Biochemist: The target is a DUF4252 domain-containing protein from Mesonia.

Target sequence: MKTKTVFLLAFCFYPILNWGQANFTKYESMKEVSAMVITQNMFKLLSEIDLDTQDQETQAYIDLIENLNDIKVLTTNNVEIGTEMNTDFNTYVESSQIEELMRFKEKSMQVKFYSKPGSQEGFVSELLMLMTGQEEGEPITVVMSIQGDIDLKQVSKLANDLKVPGAKQLKNIK

Starting minibinder sequence: SNPFDVARELTRLVLKLMSLVKKQLGYLDARAQGKASPELERQIEQTARDIVDAVLEIVRHVRANN

A model of the two together, with the target as the first chain:
Amino acid sequence: MKTKTVFLLAFCFYPILNWGQANFTKYESMKEVSAMVITQNMFKLLSEIDLDTQDQETQAYIDLIENLNDIKVLTTNNVEIGTEMNTDFNTYVESSQIEELMRFKEKSMQVKFYSKPGSQEGFVSELLMLMTGQEEGEPITVVMSIQGDIDLKQVSKLANDLKVPGAKQLKNIK
Amino acid sequence: SNPFDVARELTRLVLKLMSLVKKQLGYLDARAQGKASPELERQIEQTARDIVDAVLEIVRHVRANN
């Protein structure tokens, strides 16, 4: 919580702050921001396509994707917009009971991970990542948001390599 | 690229994140009891590095399509 007087006046803007994703939607349409949004409808379709297997590990995968609501990845090389995204991210996690899980630095990048508890023990409702720094000498800001009903107990049924029918490594996506 | 394949790879990333959350919560609990393990620390670091690598691949894909 910021303790300055300016933030006490912010309570007058509560209708603005009741957004579930504290201003990230405004970045999705900016030309300086590259965005990927995978919606619940896509995960629902994916679960129907992949459901026809009888492998128990595949069923754990199906259960996972049926409980994902969306995934958003936003990235920019613009310093001013990246600073705004960083500020909005920090404001959102501060106001939303989202605990910082860890942070670390890798060379030119600072990375922060957050998780929001779900309604049941062992569940999370939101996973967030903020990455800031430089990639190949260019400033970069990345925000990733994953929302759903995510059962952490299922990770033991899925290998470190996700057993997904027909899956490709991301480095092979053209 | 096939959007279903992208969704599958993002789901693989979700699994890595779930693993990170579980390991980190377990590590913090173990540290509070004086039982923190260097091996668990190494696993957490490796999982976090794997996630960063996967996110950067996604970023490259997103930038190439925009």

Every structure and outcome here is a computed prediction, with no assay behind it. What comes of changing the binder's leucine 20 to phenylalanine and asparagine 66 to tyrosine?

Structural biologist: The pair scores far below the start. In the first helix, Phe20 meets the same target residues as the leucine, Met102 and Phe113, while the terminal Tyr66 trades the target's Ser34 for Met36. Binder Leu13, Leu17 and Lys22 lose contacts, perhaps because of the added bulk.

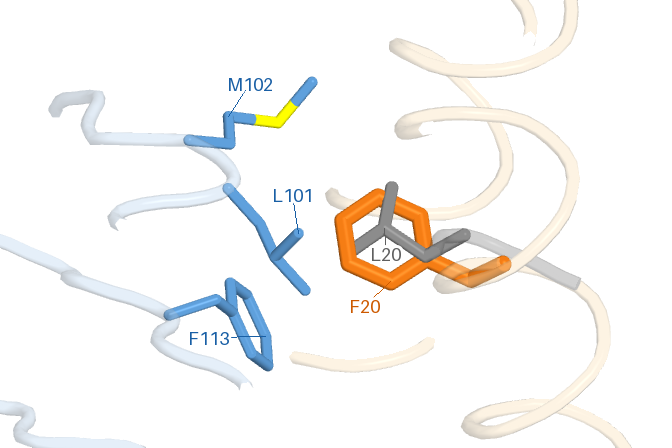
Leucine 20 to phenylalanine near Leu101, Met102 and Phe113, with the old side chain gray, the new orange and target residues blue. Here and below, any dashes link polar atoms that lie close in one sampled model; some don't hold up in repeat predictions, and the text doesn't count them.

Biochemist: And glutamate 57 to tyrosine with asparagine 66 to serine?

Structural biologist: That ranks higher and becomes the running best. Position 57, in the second helix, goes from grazing the target to having no stable contact. Ser66 stays against target Ser34 and adds a hydrogen bond to Ala35's backbone. A small polar residue may suit this strand, though neither substitution appears alone.

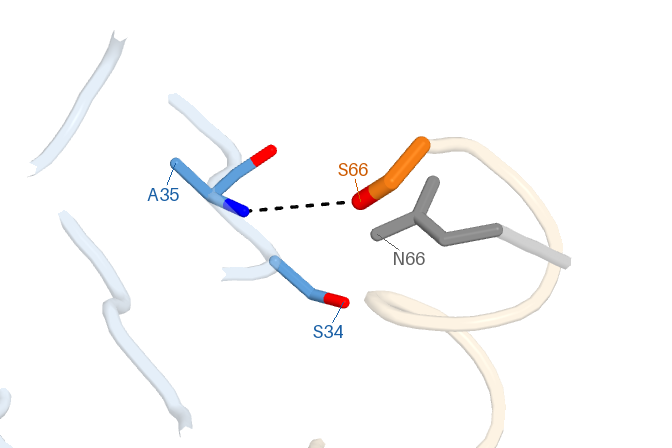
Asparagine 66 to serine beside target Ser34 and Ala35.

Biochemist: What about leucine 28 to arginine and arginine 60 to asparagine?

Structural biologist: They rank far lower than the running best. Position 28 swaps packing on target Val164 for a salt bridge to Glu99 and backbone hydrogen bonds. Position 60's salt bridge to target Glu135 becomes a hydrogen bond, and the binder shifts.

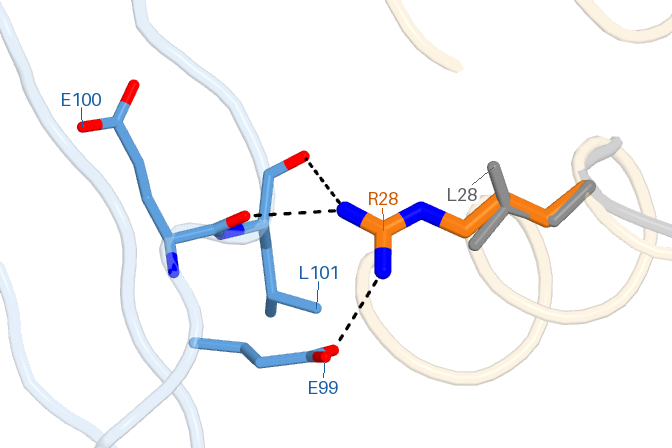
Leucine 28 to arginine near target Glu99, Glu100 and Leu101, with the old binder overlaid on the new pose.

Biochemist: Arginine 12 to tryptophan, with valine 14 to tyrosine?

Structural biologist: This step scores far below the running best. Position 12 leaves the target's Tyr61 for Ala167 and Leu170. Val14 sits among the target's Leu64, Leu127 and Ile146; tyrosine reaches further and hydrogen-bonds to Leu64's backbone. The pose moves, suggesting the rings are hard to accommodate.

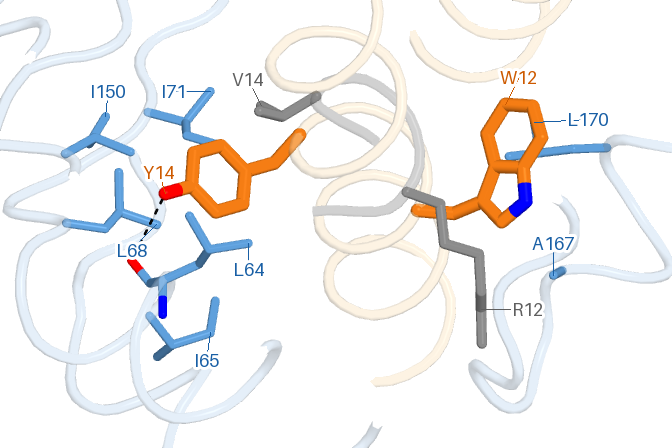
Valine 14 to tyrosine and arginine 12 to tryptophan, with target Leu64, Ile71, Ala167 and Leu170.

Biochemist: How do leucine 15 to tyrosine and valine 21 to isoleucine fare?

Structural biologist: They rank lower. Leu15 rests against the target's Ala60, Tyr61 and Leu64, whereas tyrosine only skims that helix. Ile21 keeps valine's hydrophobic partners and adds target Leu101, so the lost packing at 15 seems the likelier cost.

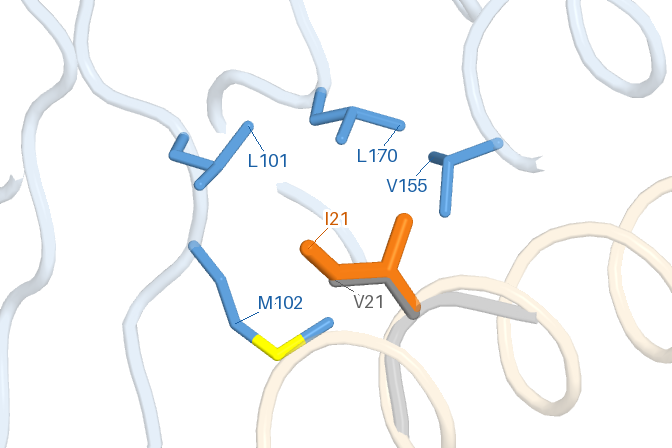
Valine 21 to isoleucine among target Leu101, Met102, Val155 and Leu170.

Biochemist: Suppose we change alanine 7 to glycine and lysine 22 to arginine?

Structural biologist: The design scores far below the running best. Glycine gives up alanine's packing on target Ile38 and Phe43, and generally destabilizes helices. Lys22 hydrogen-bonds to target Gln154 and lies against Val155 and Leu158; arginine packs only on Ser156, and the pose changes.

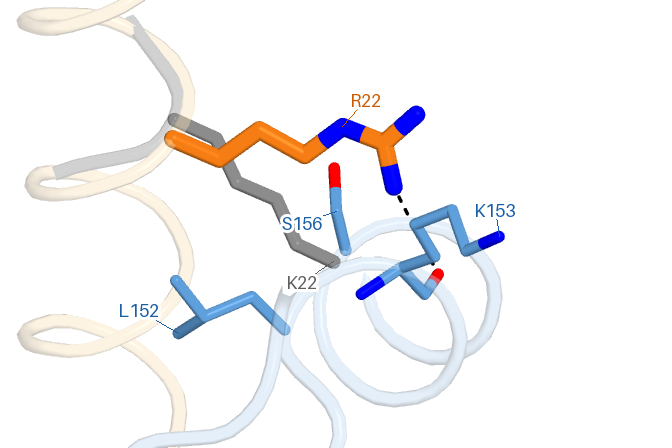
Lysine 22 to arginine near target Leu152, Lys153 and Ser156, with the old binder overlaid.

Biochemist: Arginine 8 to lysine and threonine 11 to methionine?

Structural biologist: Together they rank far lower. Lys8 preserves the salt bridge to target Asp50 but loses Leu46 and Tyr61. Met11 reaches target Phe43 while dropping Leu64 and Leu68. The binder repositions, so keeping the charge pair is apparently not enough.

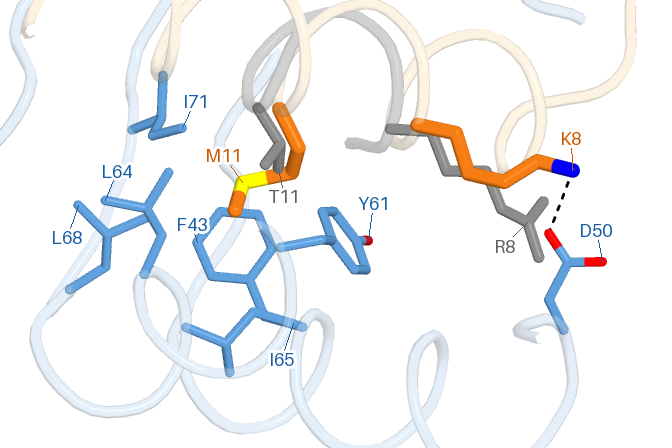
Threonine 11 to methionine and arginine 8 to lysine, with target Phe43, Asp50, Tyr61 and Leu64.

Biochemist: What does lysine 22 to valine do alone?

Structural biologist: It scores far below the running best. Valine retains target Val155 and gains Ser156, but loses Leu158 and the Gln154 hydrogen bond. Lysine's long stem and polar tip both seem useful in this pose.

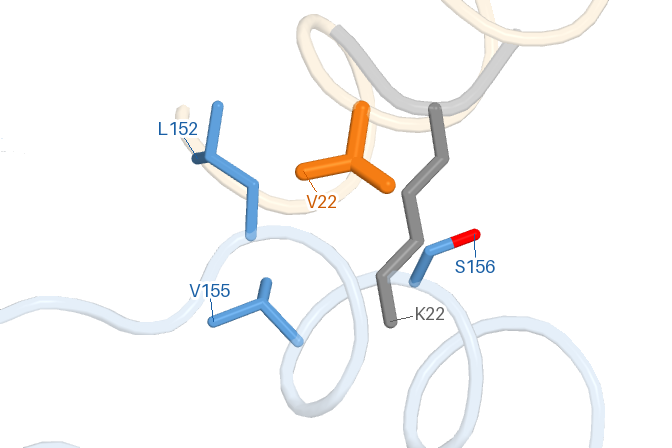
Lysine 22 to valine near target Leu152, Val155 and Ser156, with the old binder overlaid.

Biochemist: And valine 14 to isoleucine with lysine 22 to histidine?

Structural biologist: That ranks far lower too. Ile14 exchanges target Leu127 for Ile71, His22 abandons all of lysine's partners for target Lys153, and the pose shifts. Given the previous step, losing the lysine could be reason enough.

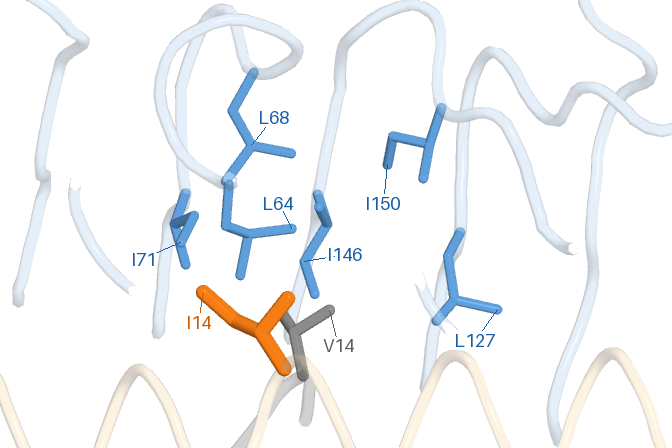
Valine 14 to isoleucine among target Leu64, Ile71, Leu127 and Ile146.

Biochemist: What about arginine 60 to valine?

Structural biologist: The result ranks far lower. The salt bridge to target Glu135 disappears, nothing replaces it, and the binder moves. With the asparagine step, this suggests the charge helps hold this pose.

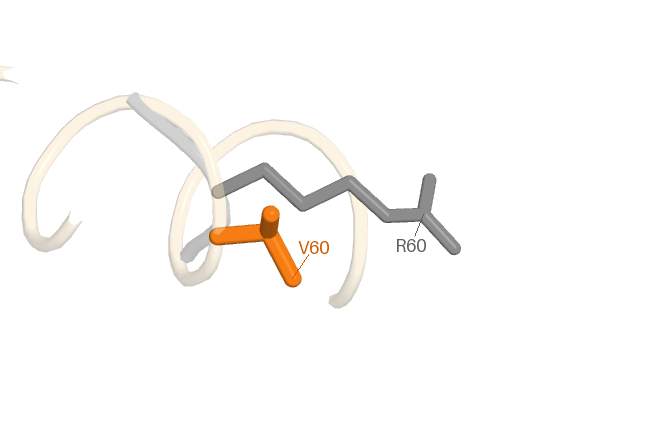
Arginine 60 to valine, with the old binder overlaid and no target residue close enough to draw.

Biochemist: Valine 55 to isoleucine?

Structural biologist: It scores about level, so the running best stands. Both side chains press from the second helix onto the target's Met129, Met131, Val142 and Met144. Those flexible methionines may make room for the extra carbon.

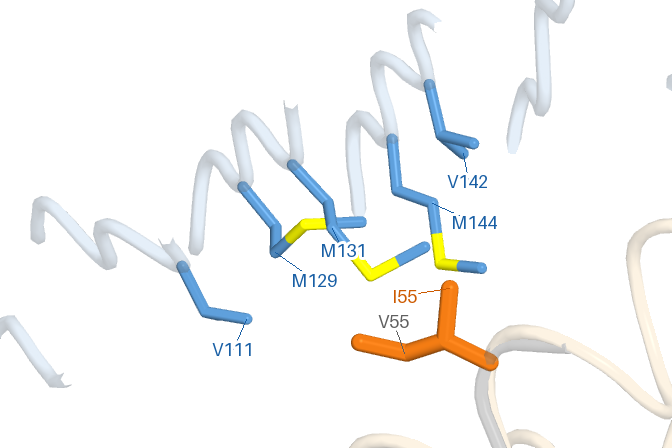
Valine 55 to isoleucine against target Met129, Met131, Val142 and Met144.

Biochemist: How about alanine 7 to valine and leucine 25 to valine?

Structural biologist: The pair scores far below the running best. Val7 keeps target Phe43 but loses Ile38. Leu25 spans the target's Leu158, Ala159, Ala167 and Leu170, and the shorter valine holds none of them. Binder Arg8 also loses its salt bridge.

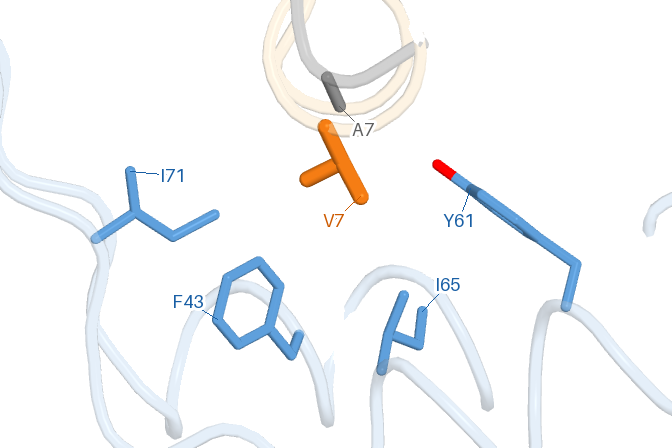
Alanine 7 to valine near target Phe43, Tyr61, Ile65 and Ile71, with the old binder overlaid.

Biochemist: Lysine 22 to methionine, with arginine 63 to lysine?

Structural biologist: These rank lower. Met22 merely brushes target Ser156, and like every replacement here it lacks the Gln154 hydrogen bond. Lys63 keeps arginine's hydrogen bond to target Asn77 and adds Thr75, but loses the Glu135 salt bridge. Either substitution could contribute.

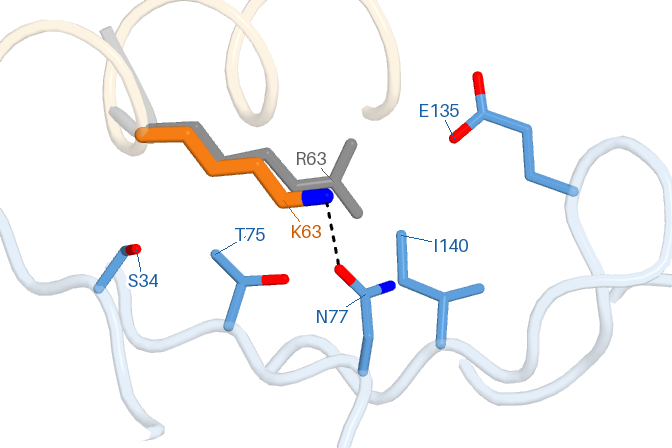
Arginine 63 to lysine near target Thr75, Asn77 and Glu135.

Biochemist: And tyrosine 27 to leucine?

Structural biologist: It scores above the running best and takes its place. Neither residue has a lasting target contact, so direct contacts don't explain the gain. The binder resettles, with its Ala7 reaching target Met42 and its Leu10 trading Ile71 for Met36 and Val73.

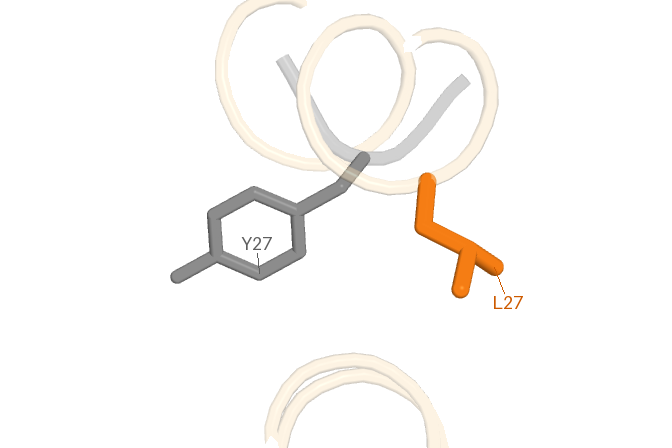
Tyrosine 27 to leucine, with the old binder overlaid and no target residue near enough to show.

Biochemist: What happens with isoleucine 58 to methionine?

Structural biologist: The ranking is essentially unchanged, and isoleucine stays. Both pack on target Val73 and Met144, so this hydrophobic patch seems to accept either shape.

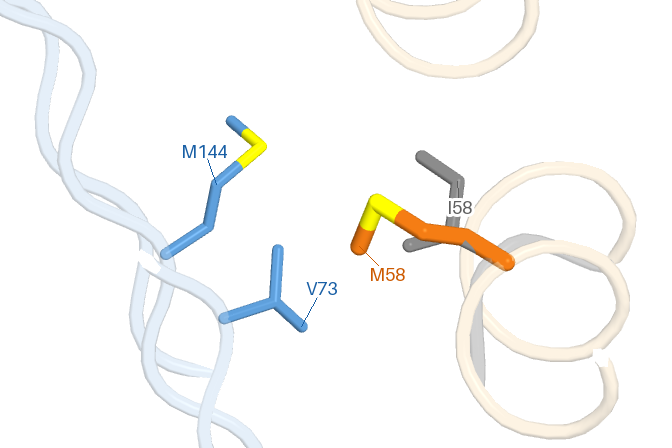
Isoleucine 58 to methionine against target Val73 and Met144.

Biochemist: Arginine 12 to glycine and arginine 63 to tyrosine?

Structural biologist: They score about even with the running best and are not kept. Gly12 largely lets go of target Val164. Tyr63 loses the Glu135 salt bridge but keeps the Asn77 hydrogen bond and lies against target Ser34 and Thr75, which may compensate.

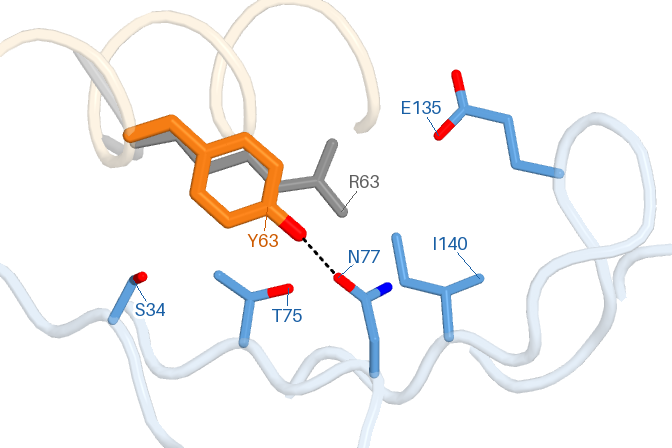
Arginine 63 to tyrosine near target Ser34, Thr75, Asn77 and Glu135.

Biochemist: And phenylalanine 4 to histidine with arginine 8 to glutamate?

Structural biologist: That also ranks about the same and is not carried forward. His4 keeps target Leu46 and Ile49 but loses Met42 and Leu45. Glu8 forfeits the Asp50 salt bridge and hardly contacts anything. This end of the helix may matter less in this pose than its contacts suggest.

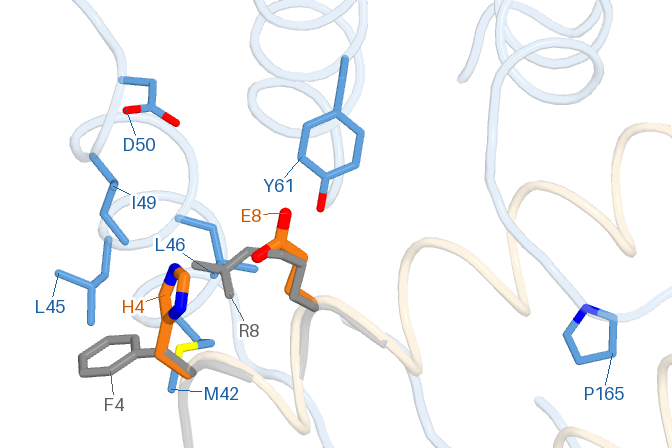
Arginine 8 to glutamate and phenylalanine 4 to histidine, with target Met42, Leu46, Ile49 and Asp50.

Biochemist: Which design is best overall?

Structural biologist: The one carrying tyrosine 27 to leucine, glutamate 57 to tyrosine and asparagine 66 to serine. It ranks far higher than the start, with a confidently predicted interface.

Final sequence: SNPFDVARELTRLVLKLMSLVKKQLGLLDARAQGKASPELERQIEQTARDIVDAVLYIVRHVRANS

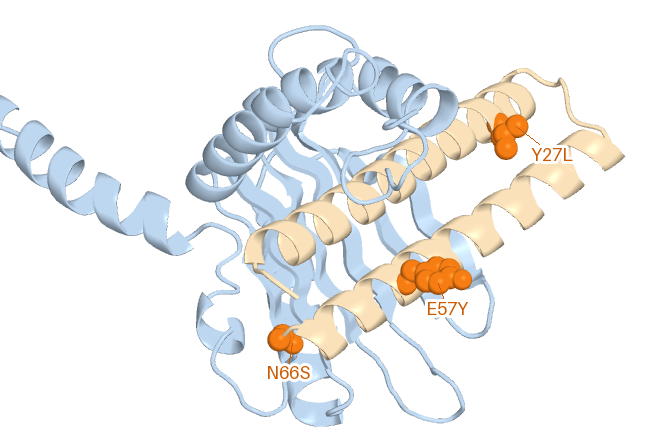
The final complex, target pale blue and binder pale orange, with side chains that differ from the start as orange spheres.

Biochemist: So what does this target want from a binder?

Structural biologist: The predictions favor two helices presenting mostly small to medium hydrophobic side chains. On the first, Ala7, Leu10, Val14, Leu15, Met18, Val21 and Leu25 cover a surface that includes the target's Ile38, Leu64, Ile71, Leu101 and Ile146. On the second, Ile51, Val52, Val55, Leu56, Ile58, Val59 and Val62 lie over the target's strands, with isoleucine tolerated at 55 and methionine at 58.

Among the binder's polar residues, they favor keeping Lys22 and Arg60, although the Gln154 and Glu135 contacts these make belong to the earlier pose. Position 63 can hydrogen-bond to target Asn77 as arginine or tyrosine, while the salt bridges from 8 and 63 look dispensable in the final pose. Leucine is preferred to tyrosine at 27, off the interface.

They argue against aromatic rings at 14, 15 or 20, glycine or valine at 7, and shortening Leu25, though all of that evidence comes from paired substitutions.